# Changing a minibinder against phosphinothricin N-acetyltransferase

A tryptophan sits in a short loop between a helix and a strand of the target, phosphinothricin N-acetyltransferase. A 77-residue minibinder is modelled lying across all three.

Target sequence: MGKQLLEAIIKESEAKGFWTLTAGIFPENIPSLRLHQSVGFRKVGIRQRIGKLNGVWRDVILLERRSQIVGID

Starting binder: RPRPEAVAAFPPDDPSLAYLLYVEDGRYRAVEFDARTGTARDRRISRDELRRILRRSGQEHMMPSMERALAASDAAQ

The binder's first strand forms backbone hydrogen bonds with target Thr20 and Thr22, just beyond that tryptophan, Trp19. Its sheet covers the target helix from Leu5 to Lys16, and its second helix reaches target Ile50 and Val60.

All structures and binding outcomes here are computed estimates, and none has been measured. Each variant is made from, and compared with, the best design so far, called the parent. Changes always refer to binder residues.

## P12L

Q: Can you tell me, please, whether binding gets worse or better with the P12L variant?

A: Better, most likely. Pro12, in a binder loop, has no steady target contact, and leucine only brushes target Asn29. Elsewhere, binder Gln59 gains a hydrogen bond to the backbone of target Gly24. Replacing a rigid proline may let the binder settle differently. P12L is carried forward.

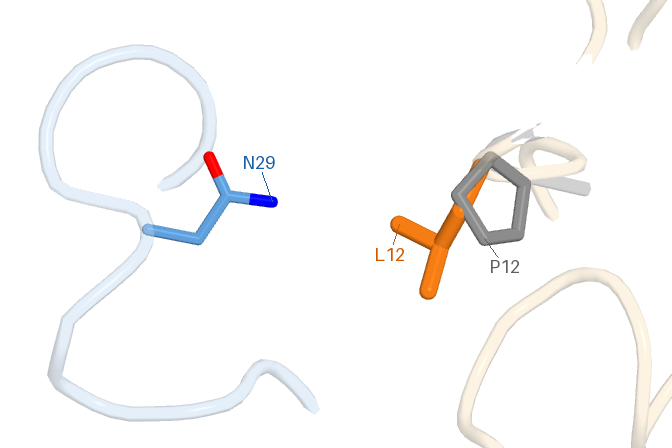
P12L near target Asn29, with the old side chain gray, the new one orange and target residues blue. The close-ups each come from a single predicted structure, whose polar contacts are dashed; the discussion ignores those that don't recur across predictions.

## Y22E and F33Y

Q: What would you expect Y22E with F33Y to do to the strength of binding, if anything?

A: Probably weaken it greatly. On the binder's second strand, Tyr22 lies against target Lys16 and Phe18, while glutamate keeps only Phe18. On the third strand, Tyr33 retains the phenylalanine's contacts with target Ala8 and Ile9 but trades Glu12 for Leu5. This variant cannot apportion the loss between the changes, and the parent stays.

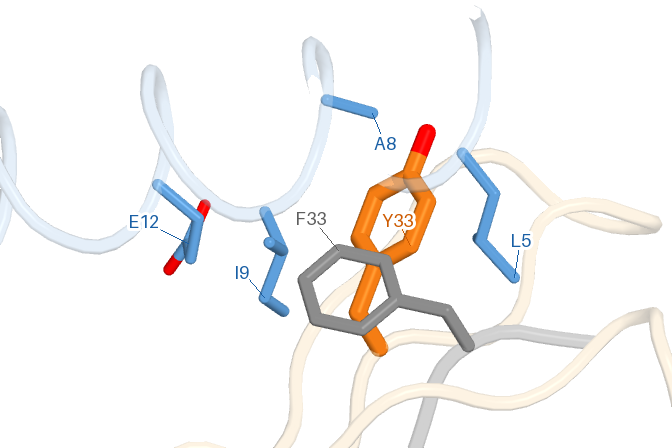
F33Y with target Leu5, Ala8, Ile9 and Glu12.

## F10A and V31A

Q: Should I expect F10A with V31A to leave binding intact, or change it?

A: Expect it to stay about intact. Binder loop residue Phe10 touches target Leu6, Ile9 and His36, whereas alanine meets Met1 instead. On the third strand, shortening Val31 nearly removes its contact with target Glu12. Neither larger side chain seems essential, but neither change is kept.

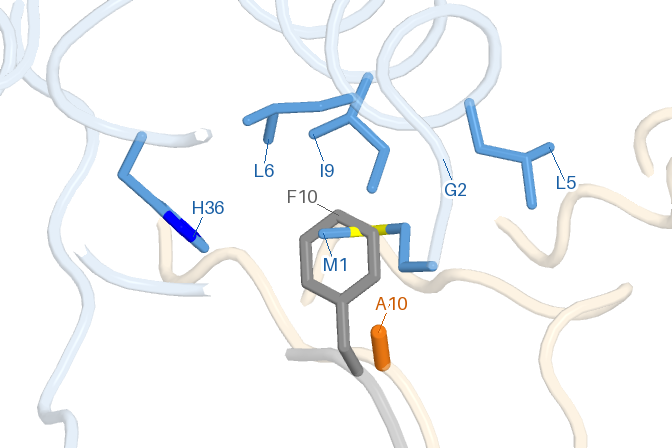
F10A with target Met1, Leu6, Ile9 and His36.

## A18V and F33M

Q: Does binding get worse or better with A18V and F33M together?

A: Much worse, most likely. Val18, on the binder's second strand, meets target Leu5 and Ile9 as alanine does, and Met33 keeps the phenylalanine's partners. However, binder Ala8 and Phe10 both lose touch with target Ile9. The new shapes may seat the sheet less well on the helix. Both changes are dropped.

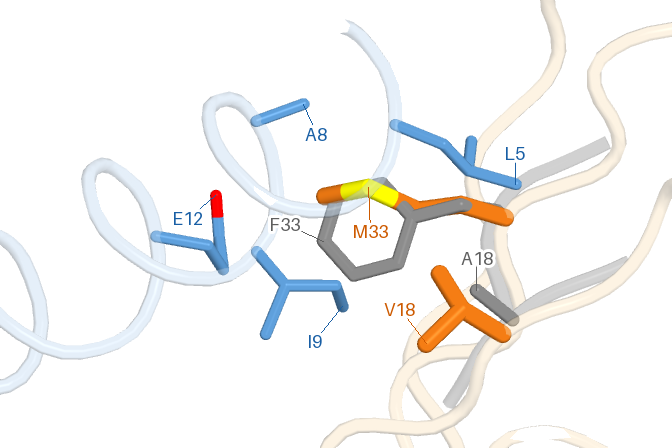
F33M and A18V with target Leu5, Ala8, Ile9 and Glu12.

## L20I

Q: Kindly tell me what you would expect L20I to do to binding strength, if anything.

A: Probably weaken it. Leu20, on the binder's second strand, rests against target Ile9, Glu12 and Ser13. Isoleucine keeps these and adds Phe18, but binder Tyr22 loses target Lys16 and binder Ala8 loses target Ile9. Branching nearer the backbone may disturb the surrounding fit, even with an equally hydrophobic residue. Leucine stays.

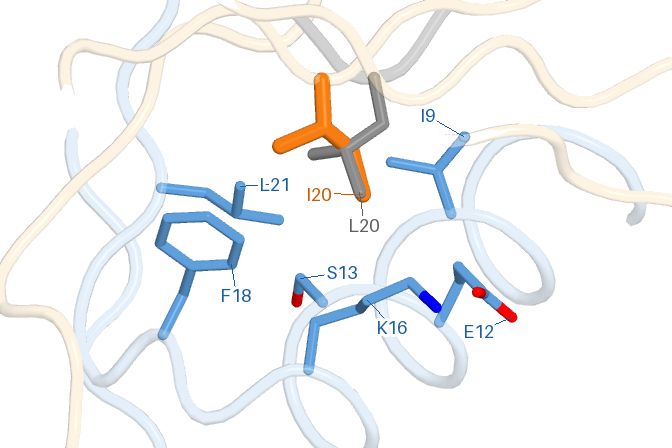
L20I with target Ile9, Glu12, Ser13 and Phe18.

## Y22E

Q: Should I expect Y22E alone to leave binding intact, or change it?

A: Change it, much for the worse, by prediction. Glutamate forms a salt bridge with target Lys16 and still touches Phe18, yet this change alone is enough for a large loss. An ion pair apparently cannot replace a broad ring covering the lysine's hydrocarbon stem and the neighboring phenylalanine. Tyrosine stays.

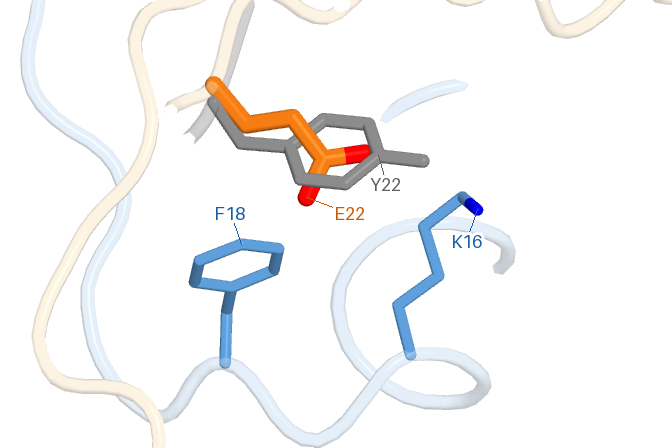
Y22E with target Lys16 and Phe18.

## R3K and L20V

Q: Can you tell me whether binding gets worse or better with R3K and L20V?

A: Far worse, most likely. In the parent, Arg3 in the binder's opening loop grazes target Trp19, and Leu20 sits against the target helix. The variant cannot be placed reliably, so its contacts are unknown. Valine branches early like isoleucine and is shorter, making it a plausible cause, though R3K may contribute. Neither is kept.

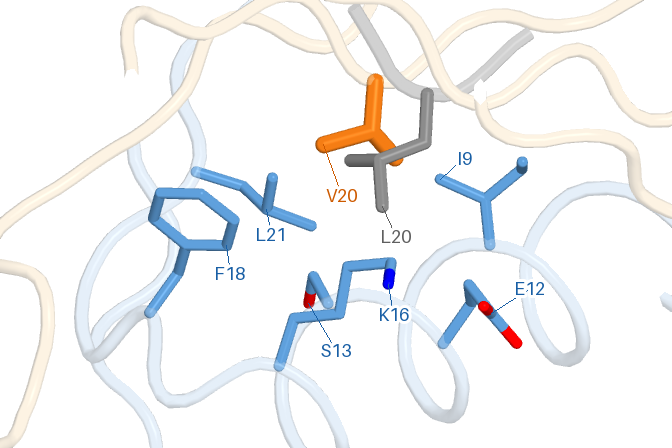
L20V with target Ile9, Glu12, Ser13 and Lys16.

## R41E

Q: What would you expect R41E to do to the strength of binding?

A: Probably nothing. This position on the binder's fourth strand has no steady target contact as either arginine or glutamate, which may explain why reversing its charge matters so little. The parent stays.

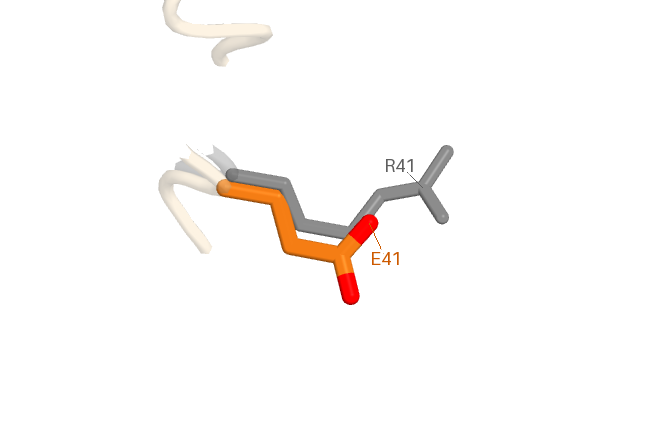
R41E, with no target residue close enough to draw.

## S16A

Q: Should I expect S16A to leave binding intact, or change it?

A: Leave it intact, the prediction suggests. Serine and alanine both just graze target Leu5 from a binder loop, so the hydroxyl appears to add little to the interface. The change is not kept.

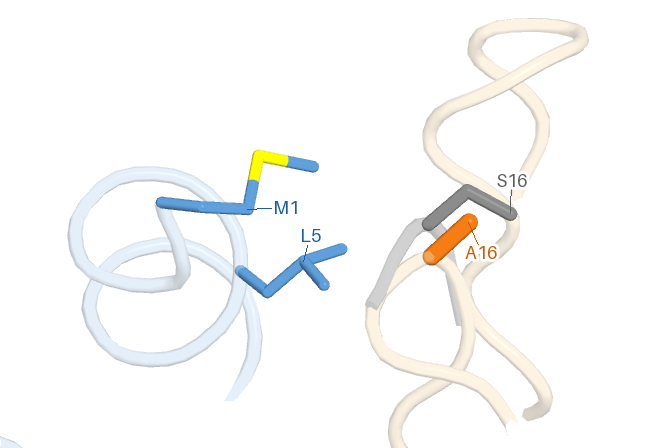
S16A with target Met1 and Leu5.

## P15S and L17H

Q: Does binding get worse or better with the P15S and L17H variant?

A: Most likely neither. Binder position 15 is in a loop and position 17 is on the second strand. Both barely reach target Leu5 before or after, and this fringe seems to tolerate more polar side chains. The parent stays.

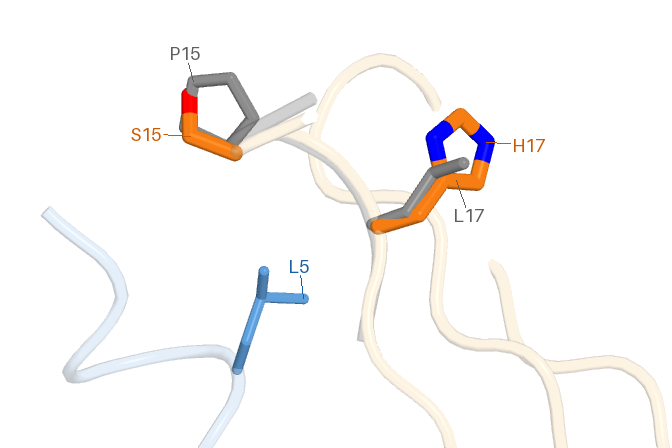
P15S and L17H with target Leu5.

## F10Y

Q: Kindly let me know what you would expect F10Y to do to binding, if anything.

A: Probably nothing. Tyrosine keeps the ring's contacts with target Ile9 and His36, exchanges Leu6 for Met1, and adds a hydrogen bond to His36. A new hydrogen bond need not help, perhaps because its partners must give up bonds to water. The change is not kept.

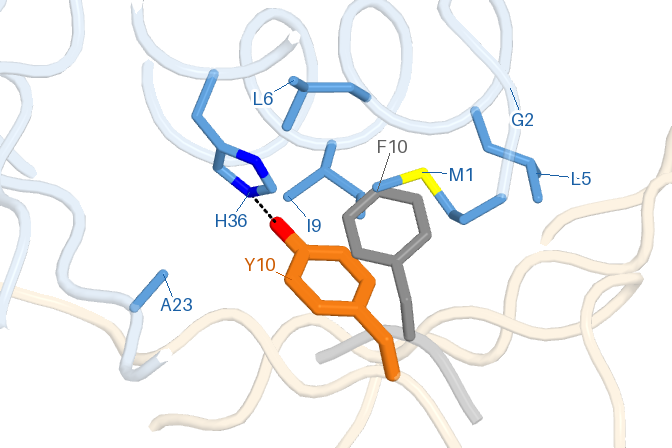
F10Y with target Met1, Leu6, Ile9 and His36.

## L17I and Y22K

Q: Should I expect L17I with Y22K to leave binding intact, or change it?

A: Expect a change for the worse. Ile17 grazes target Leu5 just as leucine does. Lys22 still touches target Phe18, but it removes the ring and puts a positive charge near target Lys16. Position 22 is the likelier cause, and since glutamate also fares poorly there, the missing ring is the common thread. Both changes are dropped.

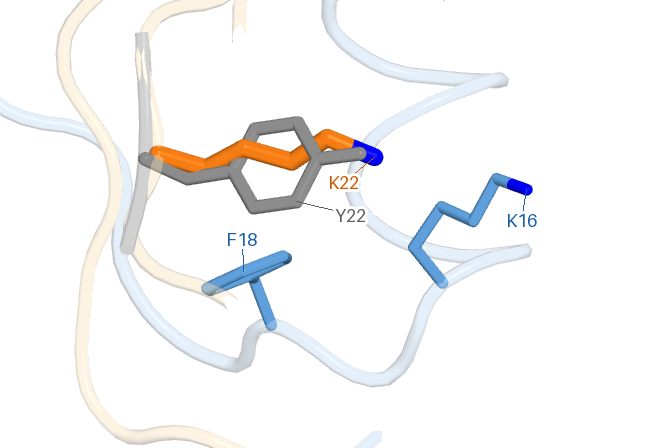
Y22K with target Lys16 and Phe18.

## F33M

Q: Can you tell me, please, whether binding gets worse or better with F33M alone?

A: Worse, most likely. Methionine touches target Ala8, Ile9 and Glu12 as phenylalanine does, but binder Ala8 loses target Ile9, and binder Gln59 loses its hydrogen bond to target Gly24. A flexible chain may brace against the helix less well than a flat ring. The larger loss alongside A18V suggests that valine adds its own cost. Phenylalanine stays.

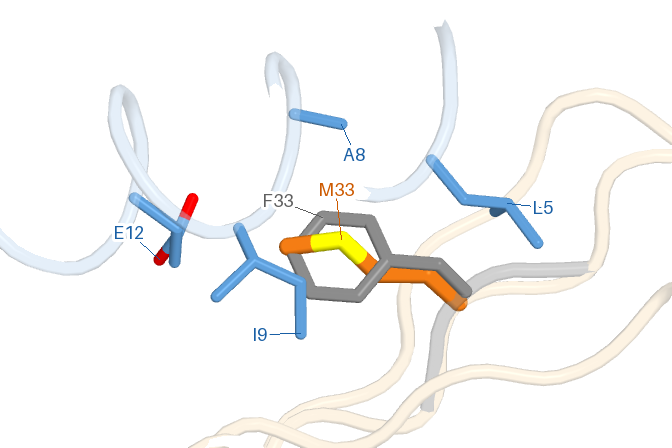
F33M with target Ala8, Ile9 and Glu12.

## H61R

Q: What would you expect H61R to do to the strength of binding?

A: Probably weaken it. His61, on the binder's second helix, lies against target Ile50 and Val60. Arginine keeps only Ile50, and the hydrogen bond from binder Gln59 to target Gly24 disappears. A long, charged side chain seems ill suited to this hydrophobic patch. The parent stays.

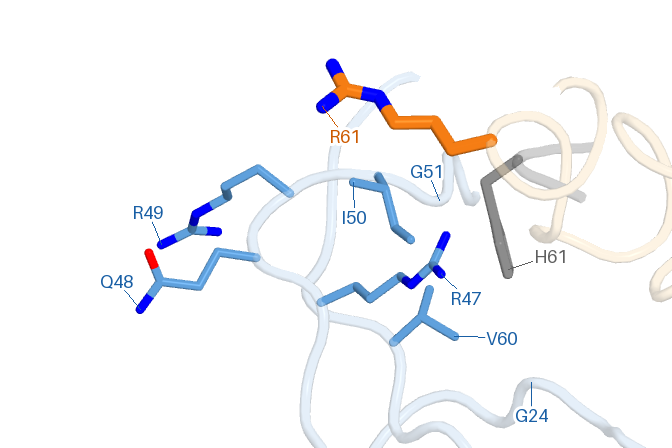
H61R with target Gly24, Arg47, Ile50 and Val60.

## M66D

Q: Should I expect M66D to leave binding intact, or change it?

A: Leave it intact, in all likelihood. Farther along the binder's second helix, neither methionine nor aspartate makes steady contact with the target, so the interface seems indifferent to the new charge. The change is not kept.

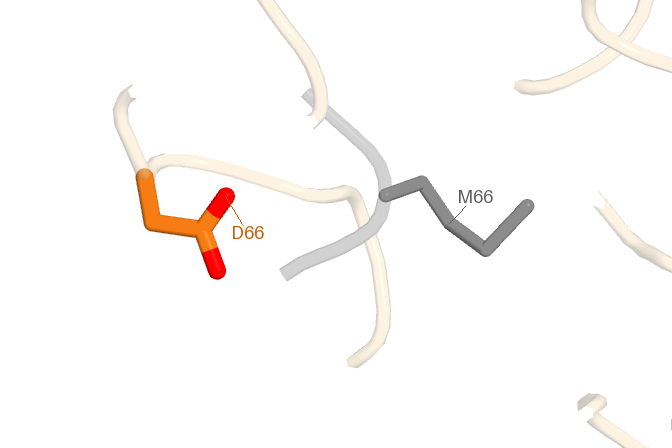
M66D, with the old binder laid onto the new pose and no target residue close enough to draw.

## H61F

Q: Does binding get worse or better with the H61F variant?

A: Better, most likely. Phenylalanine touches the same target residues as histidine, Ile50 and Val60. Its ring lacks polar nitrogens, so it probably suits these hydrocarbon side chains better, a reading that also fits the arginine result. H61F joins P12L in the parent.

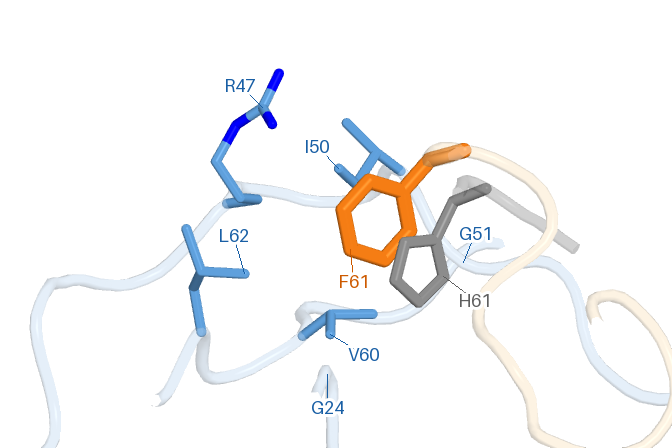
H61F with target Gly24, Arg47, Ile50 and Val60.

## F10S and E32R

Q: What would you expect F10S with E32R to do to binding strength, if anything?

A: Probably strengthen it. Ser10 gives up the ring's contacts with target Leu5, Leu6, Ile9 and His36 and touches Met1, which binder Ala18 now reaches too. Position 32, on the third strand, has no steady target contact with either charge. Alanine at position 10 also meets Met1 without a gain, so the contacts do not explain this result, and neither change can take sole credit. Both are carried forward.

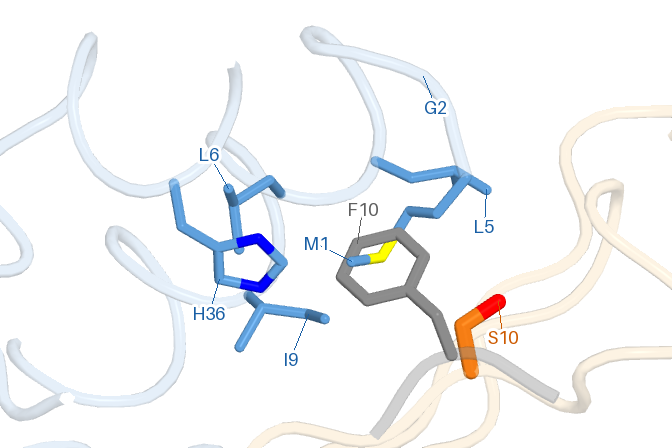
F10S with target Met1, Leu5, Leu6, Ile9 and His36.

## P4D and L20G

Q: Should I expect P4D with L20G to leave binding intact, or change it?

A: Expect a large change for the worse. In the binder's opening loop, Asp4 preserves the proline's contact with target Trp19 and its backbone hydrogen bonds to Trp19 and Thr20. Gly20 loses target Glu12, Ser13 and Lys16 and barely reaches Ile9. The gap left by leucine is the likelier cause, although P4D is not tested alone. Both changes are dropped.

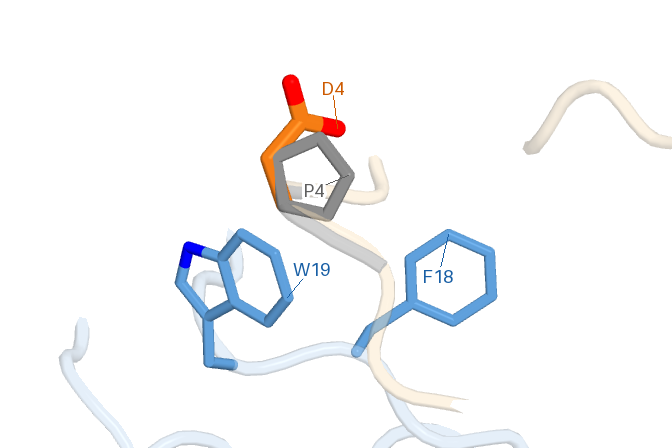
P4D with target Phe18 and Trp19.

## The resulting design

The best design carries F10S, P12L, E32R and H61F. It is predicted to bind far better than the starting binder, and its interface is modelled with confidence.

Final binder: RPRPEAVAASPLDDPSLAYLLYVEDGRYRAVRFDARTGTARDRRISRDELRRILRRSGQEFMMPSMERALAASDAAQ

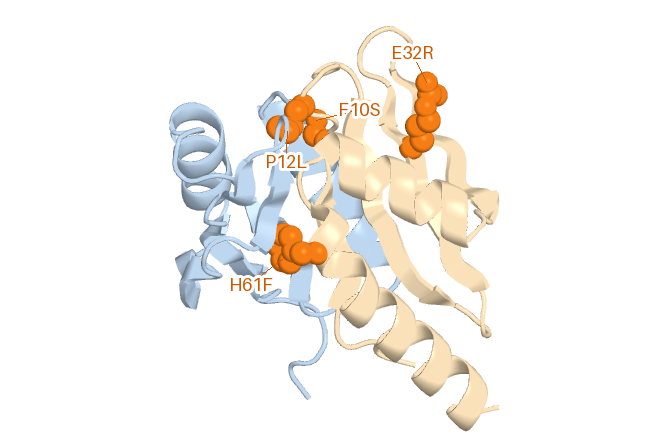
The whole final complex, with the target pale blue, the binder pale orange and side chains that differ from the start as orange spheres.

## What this target wants

The predictions favor a close, largely hydrophobic fit to the target helix. Binder position 20 prefers leucine against target Ile9, Glu12, Ser13 and Lys16. Position 22 prefers tyrosine over target Lys16 and Phe18, and position 33 prefers phenylalanine against target Ala8, Ile9 and Glu12. Binder position 18 seems best left small.

At target Ile50 and Val60, the predictions favor a nonpolar ring at binder position 61. They also favor leucine over proline at binder position 12, which touches target Phe26 in the final model. Binder Ser10 and Arg32 are supported only as a pair. Backbone hydrogen bonds from binder positions 4, 6 and 8 to target Thr20 and Thr22 appear in both the starting and final models, and look worth preserving.

Binder positions 15, 16, 17, 41 and 66 appear tolerant of the changes tried. The predictions argue against shortened or early-branching side chains at position 20, methionine at 33, and a charged residue in place of the ring at 22 or 61, even when it offers a salt bridge.